# Substitutions in an antibody Fv against a bacterial fatty-acid synthase

The starting design was an antibody Fv modelled against a bacterial fatty-acid synthase, possibly a single domain of it. Residues are numbered sequentially along each chain, not by an antibody scheme.

Target: MDKTNQYRQIVKQVITQYSHLKPSHGNIRLDTIFDEAQDRYGLMQVGWDRGKRVRGNLIYITLSGEKVIVEYDGMDSGITQDLIDNGIPEADIILAFVPQQDSQLSA

Starting design: VH: QVQLVQSGAEVKKPGASVKVSCKAFGYTFTDYYIHWVRQAPGQGLEWVGWIDPYNGKTNYAQKFQGRVTMTRDTSISTAYMELSRLRSDDTAVYYCARDYMFVSALIIWGQGTMVTVSS VL: DIQMTQSPSSVSASVGDRVTIACRASESVGYDLNWYQQRPGKAPQLLIYAAVIPGSGVPSRFSGSGSGTDFTLTINSLQPEDFATYYCQQTDDYPFTFGGGTKLEIK

Computed backbone of the complex, before any changes:
């Protein structure tokens, strides 16, 4: 299995683990959205809570250039460590919501 | 710092009531449920129920239905659990705990309140 | 009520050992299973939620597995601070019952 295909399987596995969460309040479901053709992987929340519509992104990850790009991470514990624990080197994980200069500073 | 701070130890006689407080710090109090869990000396953990601080809705374990009342005061970010008609087997440490995100995983715990019921 | 049965009720082990603790539910709880650690005189602390997801700041030596009725907490390479009592809790159906606990002691 090449490196990028290995990363796809890990990303899907990690997101699938979070899709098993059972929200404690509201009538909320968690939907995985896996687009392998474009390497776009997400977890969405959809439903109603306390009379308000809930619809939003919880996790969004893309693959590019043998890198795993975390576009959005709505998990309190953070998803990066889960990716590392499942075999993606930290050097191959990019946090798109952190300015790239911060992640590349040598100081 | 996210934390829950509970009221001090209580000694009660059978038939009395006790009201334990749980003050929240460091987060938006109405965003998360507060659960109550008790532990009799040398025993395991027992779930009592939860309160939704946003609207005051509660869910009690059937064992406590009719004896427990959970309330909150959102102006001071404080949850309360009142247990009435106390018996000696209600002697326990009572914990409040906040859930984790929007799931029923209890990540933030108060320090516990010892309630002793003795004749 | 869903009954949660932990085994063993106690275990003696040495620093560096690998320990497994089992938790069985009387009916399927899916992935709605948490693990807690309680040191003597302290409040419990969350280790694992949704059967397999480590809580924030939980060391990687702790892992959860299982679904449905059979669950395992594994502690690799025990440390001195790991000697405590461990509880599982289901959150699939009310009341949210705990297992009876497993006390992990120094051999």
């Amino acid at each position: 299995m090449d490196k990028t295909n290995q990363y796809r399987q890990i990303v899907k596995q990690v997101i699938t683990q979070y899709s098993h969460l059972k929200p404690s309040h509201g009538n909320i479901r968690l939907d995985t959205i896996f687009d392998e053709a474009q390497d776009r992987y997400g977890l969405m929340q959809v439903g109603w809570d306390r009379g308000k519509r809930v619809r939003g992104n919880l996790i969004y990850i893309t693959l590019s250039g043998e890198k795993v790009i975390v576009e959005y991470d709505g998990m309190d514990s953070g998803i990066t460590q889960d990716l590392i624990d499942n075999g993606i080197p930290e050097a191959d994980i990019i946090l798109a919501f952190v300015p790239q200069q911060d992640s590349q500073l040598s100081a | 710092q996210v934390q829950l701070v509970q009221s001090g130890a209580e000694v009660k006689k059978p038939g009395a009531s006790v009201k334990v407080s749980c003050k929240a710090f460091g987060y938006t109090f109405t965003d998360y449920y507060i659960h109550w869990v008790r532990q009799a000396p040398g025993q395991g953990l027992e779930w009592v129920g939860w309160i939704d601080p946003y609207n005051g809705k509660t869910n009690y374990a059937q064992k406590f239905q009719g004896r427990v009342t959970m309330t909150r005061d959102t102006s001071i970010s404080t949850a309360y659990m009142e247990l009435s008609r106390l018996r000696s087997d209600d002697t326990a440490v009572y914990y409040c705990a906040r859930d984790y995100m929007f799931v029923s995983a209890l990540i933030i715990w108060g320090q516990g309140t010892m309630v002793t019921v003795s004749s | 009520d869903i009954q949660m049965t932990q085994s063993p009720s106690s275990v003696s082990a040495s620093v560096g050992d690998r320990v497994t603790i089992a938790c069985r539910a009387s009916e399927s709880v899916g992935y709605d299973l948490n693990w807690y650690q309680q040191r003597p005189g302290k409040a419990p602390q969350l280790l694992i939620y949704a059967a397999v997801i480590p809580g924030s700041g939980v060391p990687s030596r702790f892992s959860g597995s299982g679904s449905g009725t059979d669950f395992t907490l594994t502690i690799n390479s025990l440390q001195p601070e790991d000697f405590a009592t461990y509880y599982c809790q289901q959150t699939d159906d009310y009341p949210f019952t705990f297992g009876g606990g497993t006390k992990l002691e120094i051999k």

The Fv sat across the target loop running from L21 to H25. Heavy CDR-H3 lay against this loop and reached target L58 and M75 to S77, while heavy T30, D52 and Y54 gathered around target R50. Light D32 and D92 met target K22, and light CDR-L2 rested on the target helix at Q17 and Y18.

All structures were predicted, and every effect on binding was judged from a model's assessment of the interface rather than measured. Each step was made from, and compared with, the best design so far, called the reference.

## Step 1: light V52S

Light V52S left the modelled interaction about the same and was not kept. Valine had packed against target Q17, whereas serine hydrogen-bonded to it through the binder backbone. Light P54 gained contact with target D82, but heavy D99 lost its hydrogen bond to target S24, so the changes may have cancelled.

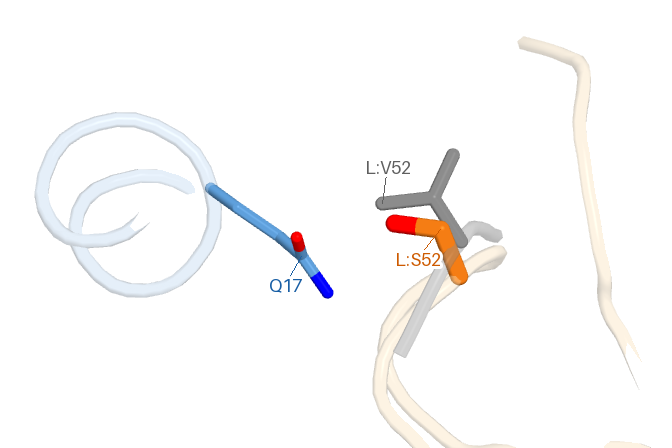
Light V52S beside target Q17, with the old side chain gray, the new one orange and target residues blue. Only one of the repeated predictions is pictured each time, with dashes for its possible hydrogen bonds; the text counts only contacts that most of the models share.

## Step 2: heavy V103S

Heavy V103S made the modelled interaction stronger and became the reference. Valine had leaned on target L21 and K22, while serine only grazed that loop. The backbones of heavy Y100 and M101 gained hydrogen bonds to target S24. Heavy Y100 also moved a hydrogen bond from the backbone of target S77 to that of D76, and heavy M101 left target M75 and D76. The smaller side chain probably let CDR-H3 settle against target S24.

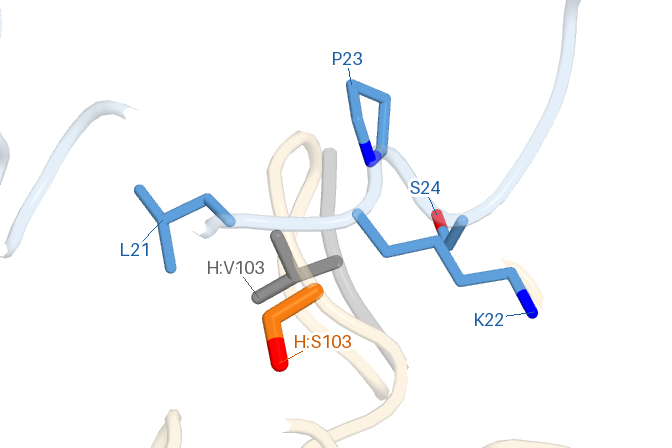
Heavy V103S with target L21, K22, P23 and S24.

## Step 3: light S56A

With light S56A, the modelled interaction held steady, and the reference stayed. Alanine rested against target S77 as serine had, suggesting that the hydroxyl at this CDR-L2 position contributed little.

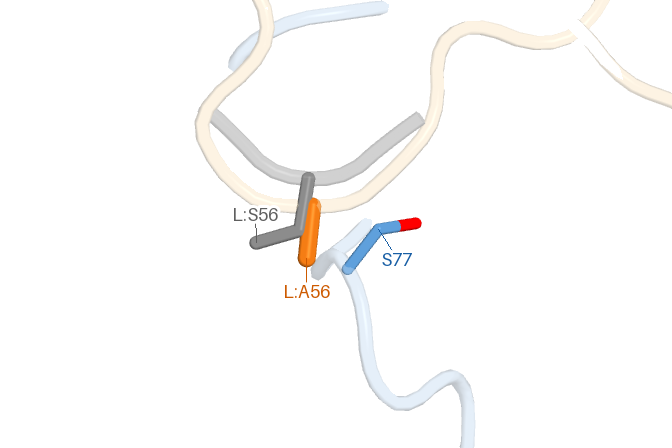
Light S56A beside target S77.

## Step 4: light S56N

Light S56N made no appreciable difference to the modelled interaction and was set aside. Asparagine kept the contact with target S77, but its amide found no new hydrogen bond to the target.

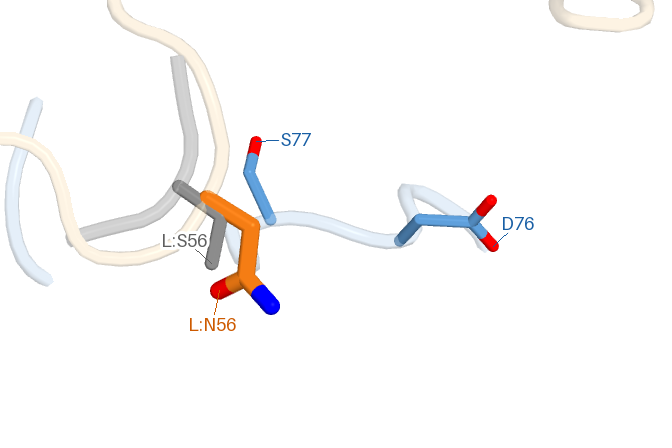
Light S56N near target D76 and S77.

## Step 5: heavy S103L

Heavy S103L made the modelled interaction much weaker, so serine stayed. Serine had skimmed target L21 through S24; with leucine, the Fv could not be placed reliably, leaving no contacts to compare. Since serine had also outperformed valine, this position probably had little room for a branched hydrophobic group.

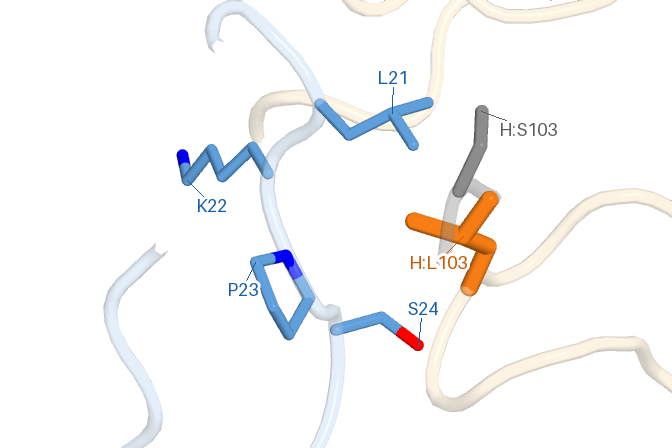
Heavy S103L with the target loop from L21 to S24.

## Step 6: light Y49W

After light Y49W, the modelled interaction was far weaker, and the substitution was dropped. The framework tyrosine had packed against target L21, but the tryptophan variant gave no dependable arrangement of the complex. Its larger ring may not have fitted, though no contacts were available to confirm that.

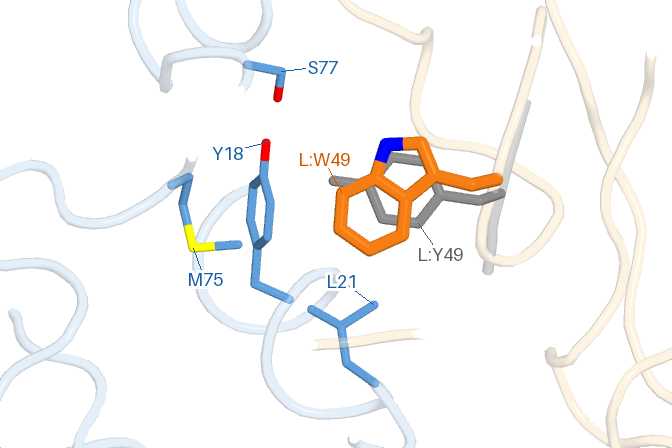
Light Y49W among target Y18, L21, M75 and S77.

## Step 7: heavy Y54F

Heavy Y54F left the modelled interaction essentially unchanged and was not adopted. Both rings lay against target R50, so the tyrosine hydroxyl in CDR-H2 appeared dispensable.

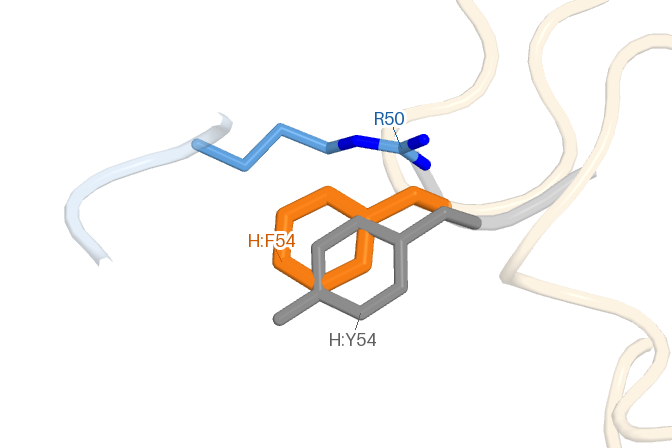
Heavy Y54F beside target R50.

## Step 8: heavy F102L

With heavy F102L, the modelled interaction got stronger, giving a new reference. Phenylalanine had contacted target L21, L58 and M75, whereas leucine kept only the strand residue L58. Heavy M101 gained a further backbone hydrogen bond to target S24 and contact with target H25, while heavy Y100 lost its backbone bond to target S24. Leucine may have preserved the hydrophobic contact while letting the neighbouring backbone sit better.

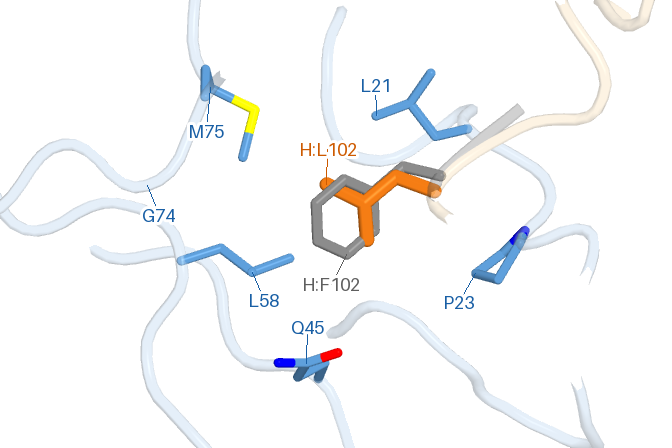
Heavy F102L among target L21, P23, Q45, L58, G74 and M75.

## Step 9: heavy S104A

Heavy S104A neither strengthened nor weakened the modelled interaction noticeably, and serine was retained. Both residues merely brushed target K22 and S24, consistent with a minor role for this hydroxyl.

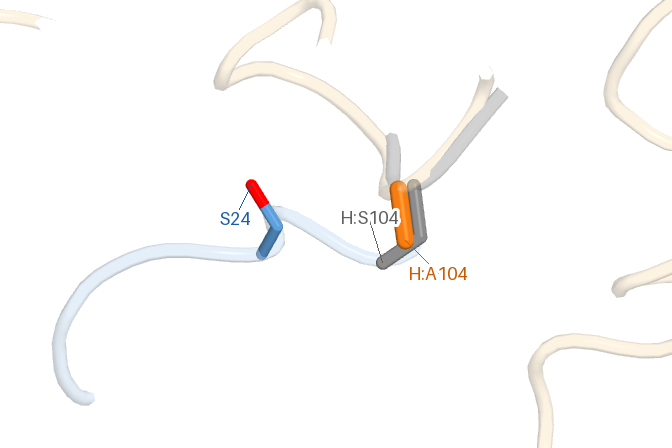
Heavy S104A near target S24.

## Step 10: heavy Y33N/M101G and light P54R

Heavy Y33N/M101G and light P54R together strengthened the modelled interaction, and all three entered the reference. Light P54 had only skirted target S77 and D82; arginine formed a salt bridge with D85 on a target helix, and its backbone hydrogen-bonded to target S77.

Heavy N33 gave up the tyrosine's packing and backbone hydrogen bond with target H25. Heavy G101 also lost contact with target H25 but kept the backbone bonds to target S24, which require no side chain. Elsewhere, heavy Y100 lost its hydrogen bond to target D76, and light I53 left target L21. The salt bridge was a plausible source of the gain, but no substitution was isolated here.

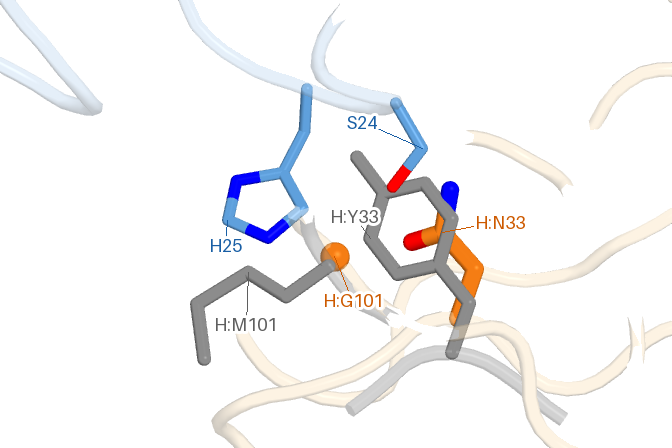
Heavy Y33N/M101G with target S24 and H25.

## Step 11: light G55S

Light G55S produced a modelled interaction of similar strength and was not carried forward. Like glycine, serine made only glancing contact with target S77, and the added hydroxyl gained no target partner.

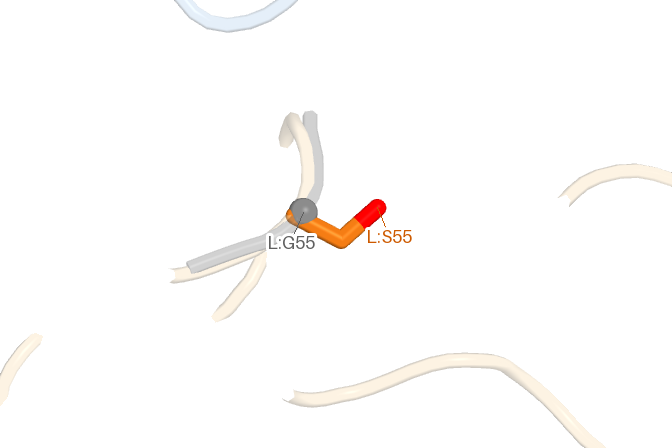
Light G55S, with no target residue close enough to be drawn.

## Step 12: heavy N33Q

After heavy N33Q, the modelled interaction remained level with the reference, which stood. The longer amide packed against target H25, which asparagine had hardly reached, but light R54 lost its backbone hydrogen bond to target S77. These effects may have offset each other.

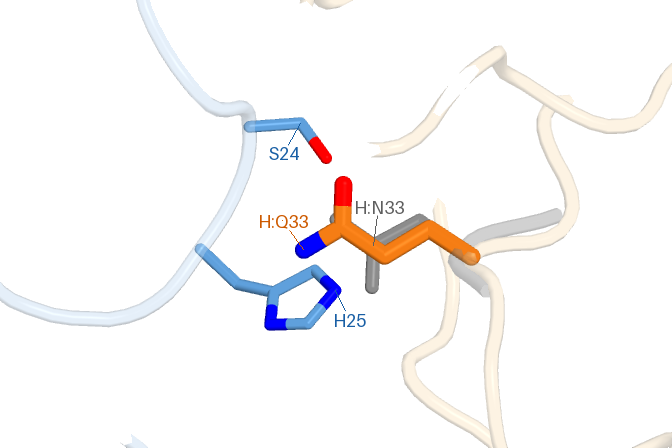
Heavy N33Q beside target S24 and H25.

## Step 13: heavy Y54W

Heavy Y54W had little effect on the modelled interaction, so tyrosine remained. Tryptophan lay against target R50 as the smaller rings had, and its extra surface brought no evident benefit.

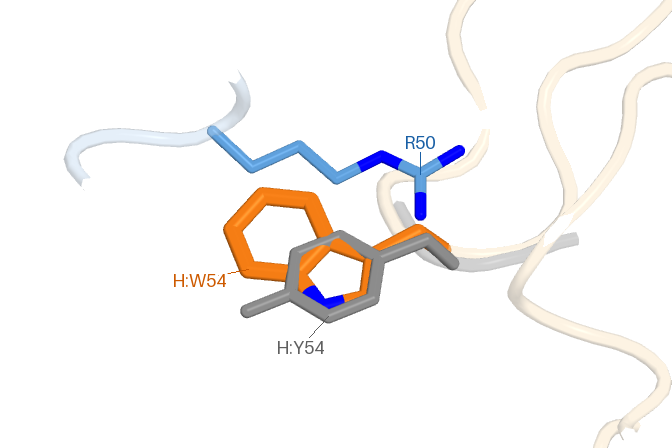
Heavy Y54W beside target R50.

## Step 14: light D32L

With light D32L, the modelled interaction was about as strong as before, and the reference was kept. Leucine packed against target K22 as aspartate had. Light D92 lost its salt bridge and backbone hydrogen bond to that lysine, while heavy Y100 regained its bond to the backbone of target D76. Either the gain compensated, or the light D92 contacts mattered less than their chemistry suggested.

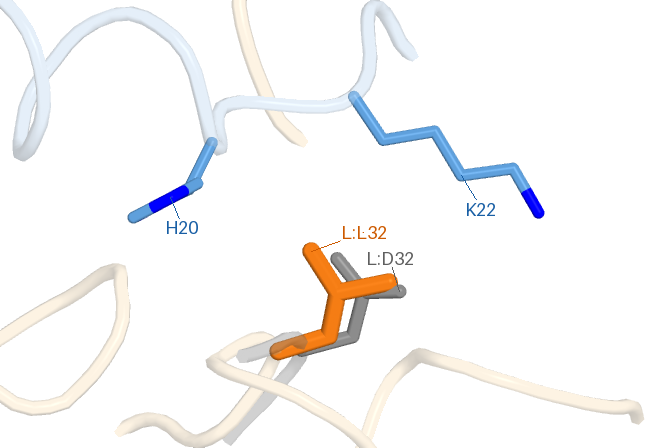
Light D32L near target H20 and K22.

## Step 15: heavy Y54E/D99S and light Y31Q

Heavy Y54E/D99S with light Y31Q weakened the modelled interaction greatly, and none was kept. Heavy E54 still packed against target R50. Light Q31 kept the tyrosine's contact with target H20 and added a hydrogen bond, while heavy S99 lost the aspartate's hydrogen bond to target S24.

Light D32 exchanged packing for a salt bridge with target K22, and light I53 returned to target L21. The lost bond at the central target S24 was a possible cause of the decline, although this combination could not separate the substitutions.

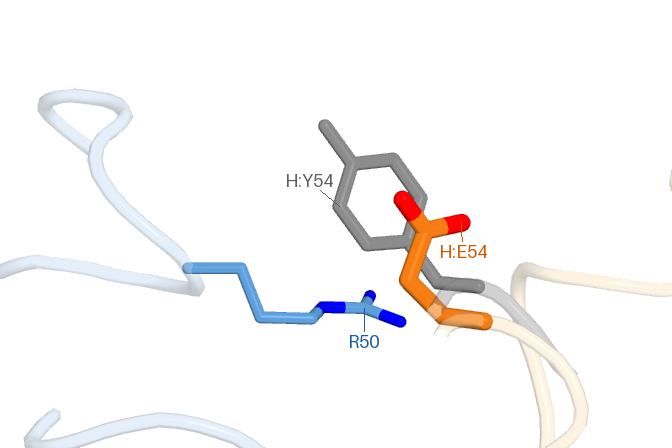
Heavy Y54E beside target R50.

## Step 16: heavy N33Y/N55D/I107T

Heavy N33Y/N55D/I107T left the modelled interaction roughly where it was, and the reference stayed. The restored tyrosine packed against target H25, and heavy Y100 regained its bond to the backbone of target D76. Heavy position 55 had no consistent target contact with either residue, and heavy T107 lost isoleucine's faint contact with target D76. Together with step 12, this suggested that heavy position 33 was tolerant.

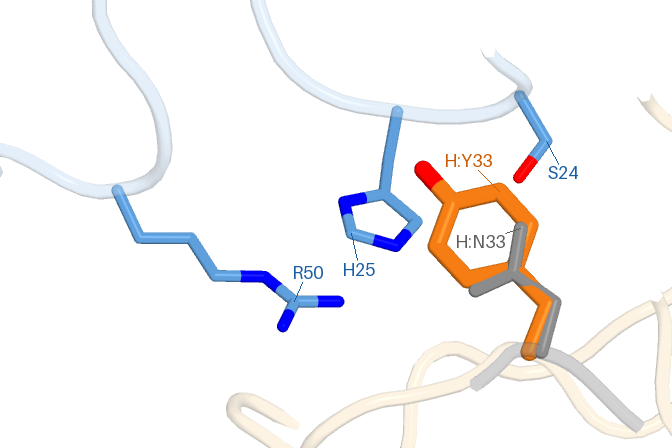
Heavy N33Y with target S24, H25 and R50.

## Step 17: heavy Y54E

Heavy Y54E alone did not appreciably shift the modelled interaction and was not retained. Glutamate packed against target R50 as tyrosine had, forming no salt bridge despite the opposite charges. The decline in step 15 therefore probably came from heavy D99S, light Y31Q or the combination.

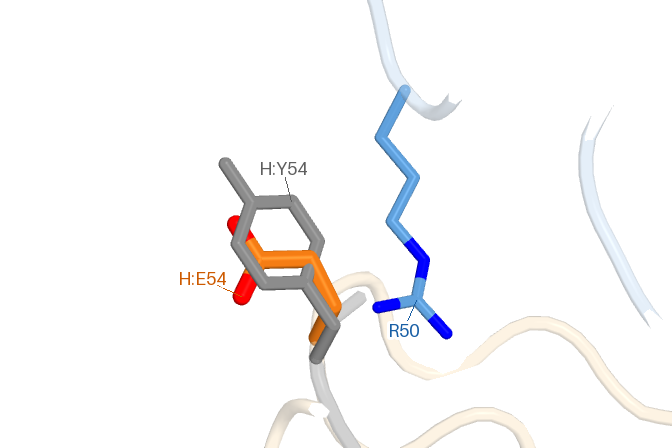
Heavy Y54E next to target R50.

## Step 18: light S56Y

Light S56Y gave much the same modelled interaction, leaving the reference in place. Serine had rested on target S77, whereas tyrosine only grazed target D76 and S77, apparently finding no useful surface for its ring.

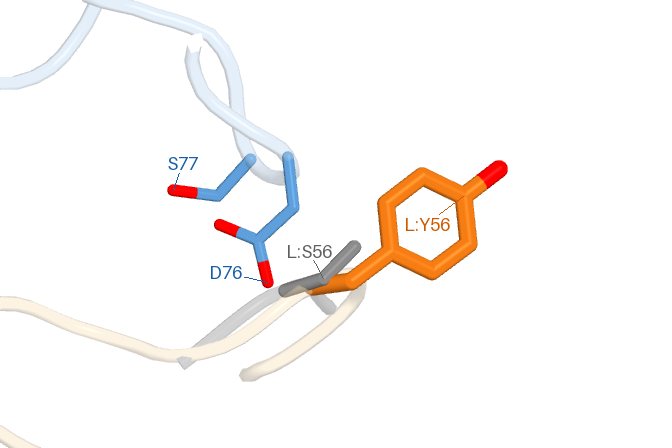
Light S56Y near target D76 and S77.

## Final design: heavy Y33N/M101G/F102L/V103S and light P54R

The best design was the reference from step 10, which also carried the substitutions from steps 2 and 8. Its modelled interaction was far stronger than that of the start, and its interface was predicted with confidence.

Final design: VH: QVQLVQSGAEVKKPGASVKVSCKAFGYTFTDYNIHWVRQAPGQGLEWVGWIDPYNGKTNYAQKFQGRVTMTRDTSISTAYMELSRLRSDDTAVYYCARDYGLSSALIIWGQGTMVTVSS VL: DIQMTQSPSSVSASVGDRVTIACRASESVGYDLNWYQQRPGKAPQLLIYAAVIRGSGVPSRFSGSGSGTDFTLTINSLQPEDFATYYCQQTDDYPFTFGGGTKLEIK

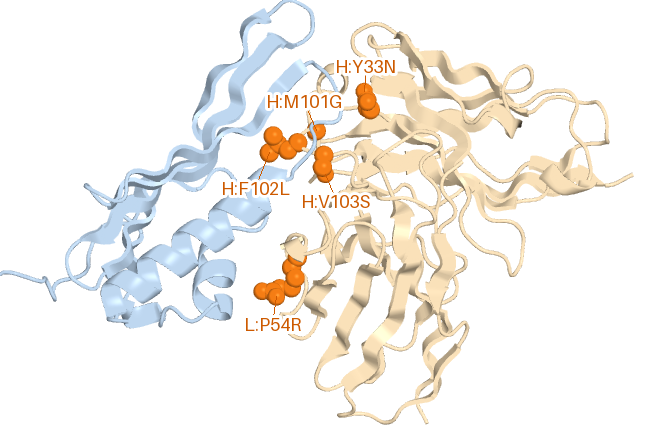
The whole final complex, with the target pale blue, the binder pale orange and side chains that differ from the start as orange spheres.

## What the predictions favored

The predictions favored a compact CDR-H3 whose backbone could hydrogen-bond to target S24. That meant a small residue at heavy 103 and leucine rather than phenylalanine at heavy 102, against target L58. Glycine sufficed at heavy 101, and heavy D99 also bonded to target S24, though neither position was tested alone.

Around this centre, the preferred design placed light Y49 on target L21, light Y31 on target H20 and light R54 opposite target D85, with the arginine's benefit seen only in combination. Acidic heavy D52 and light D92 paired with target R50 and K22, respectively, although the latter pairing was lost once without a net penalty. Heavy 33, 54 and 104 and light 32, 52, 55 and 56 accepted the alternatives tried without a clear gain of their own.

The predictions argued against extra bulk at heavy 103, tryptophan at light 49, and combining heavy Y54E/D99S with light Y31Q. Fit against the target loop appeared to matter more than added side-chain contact.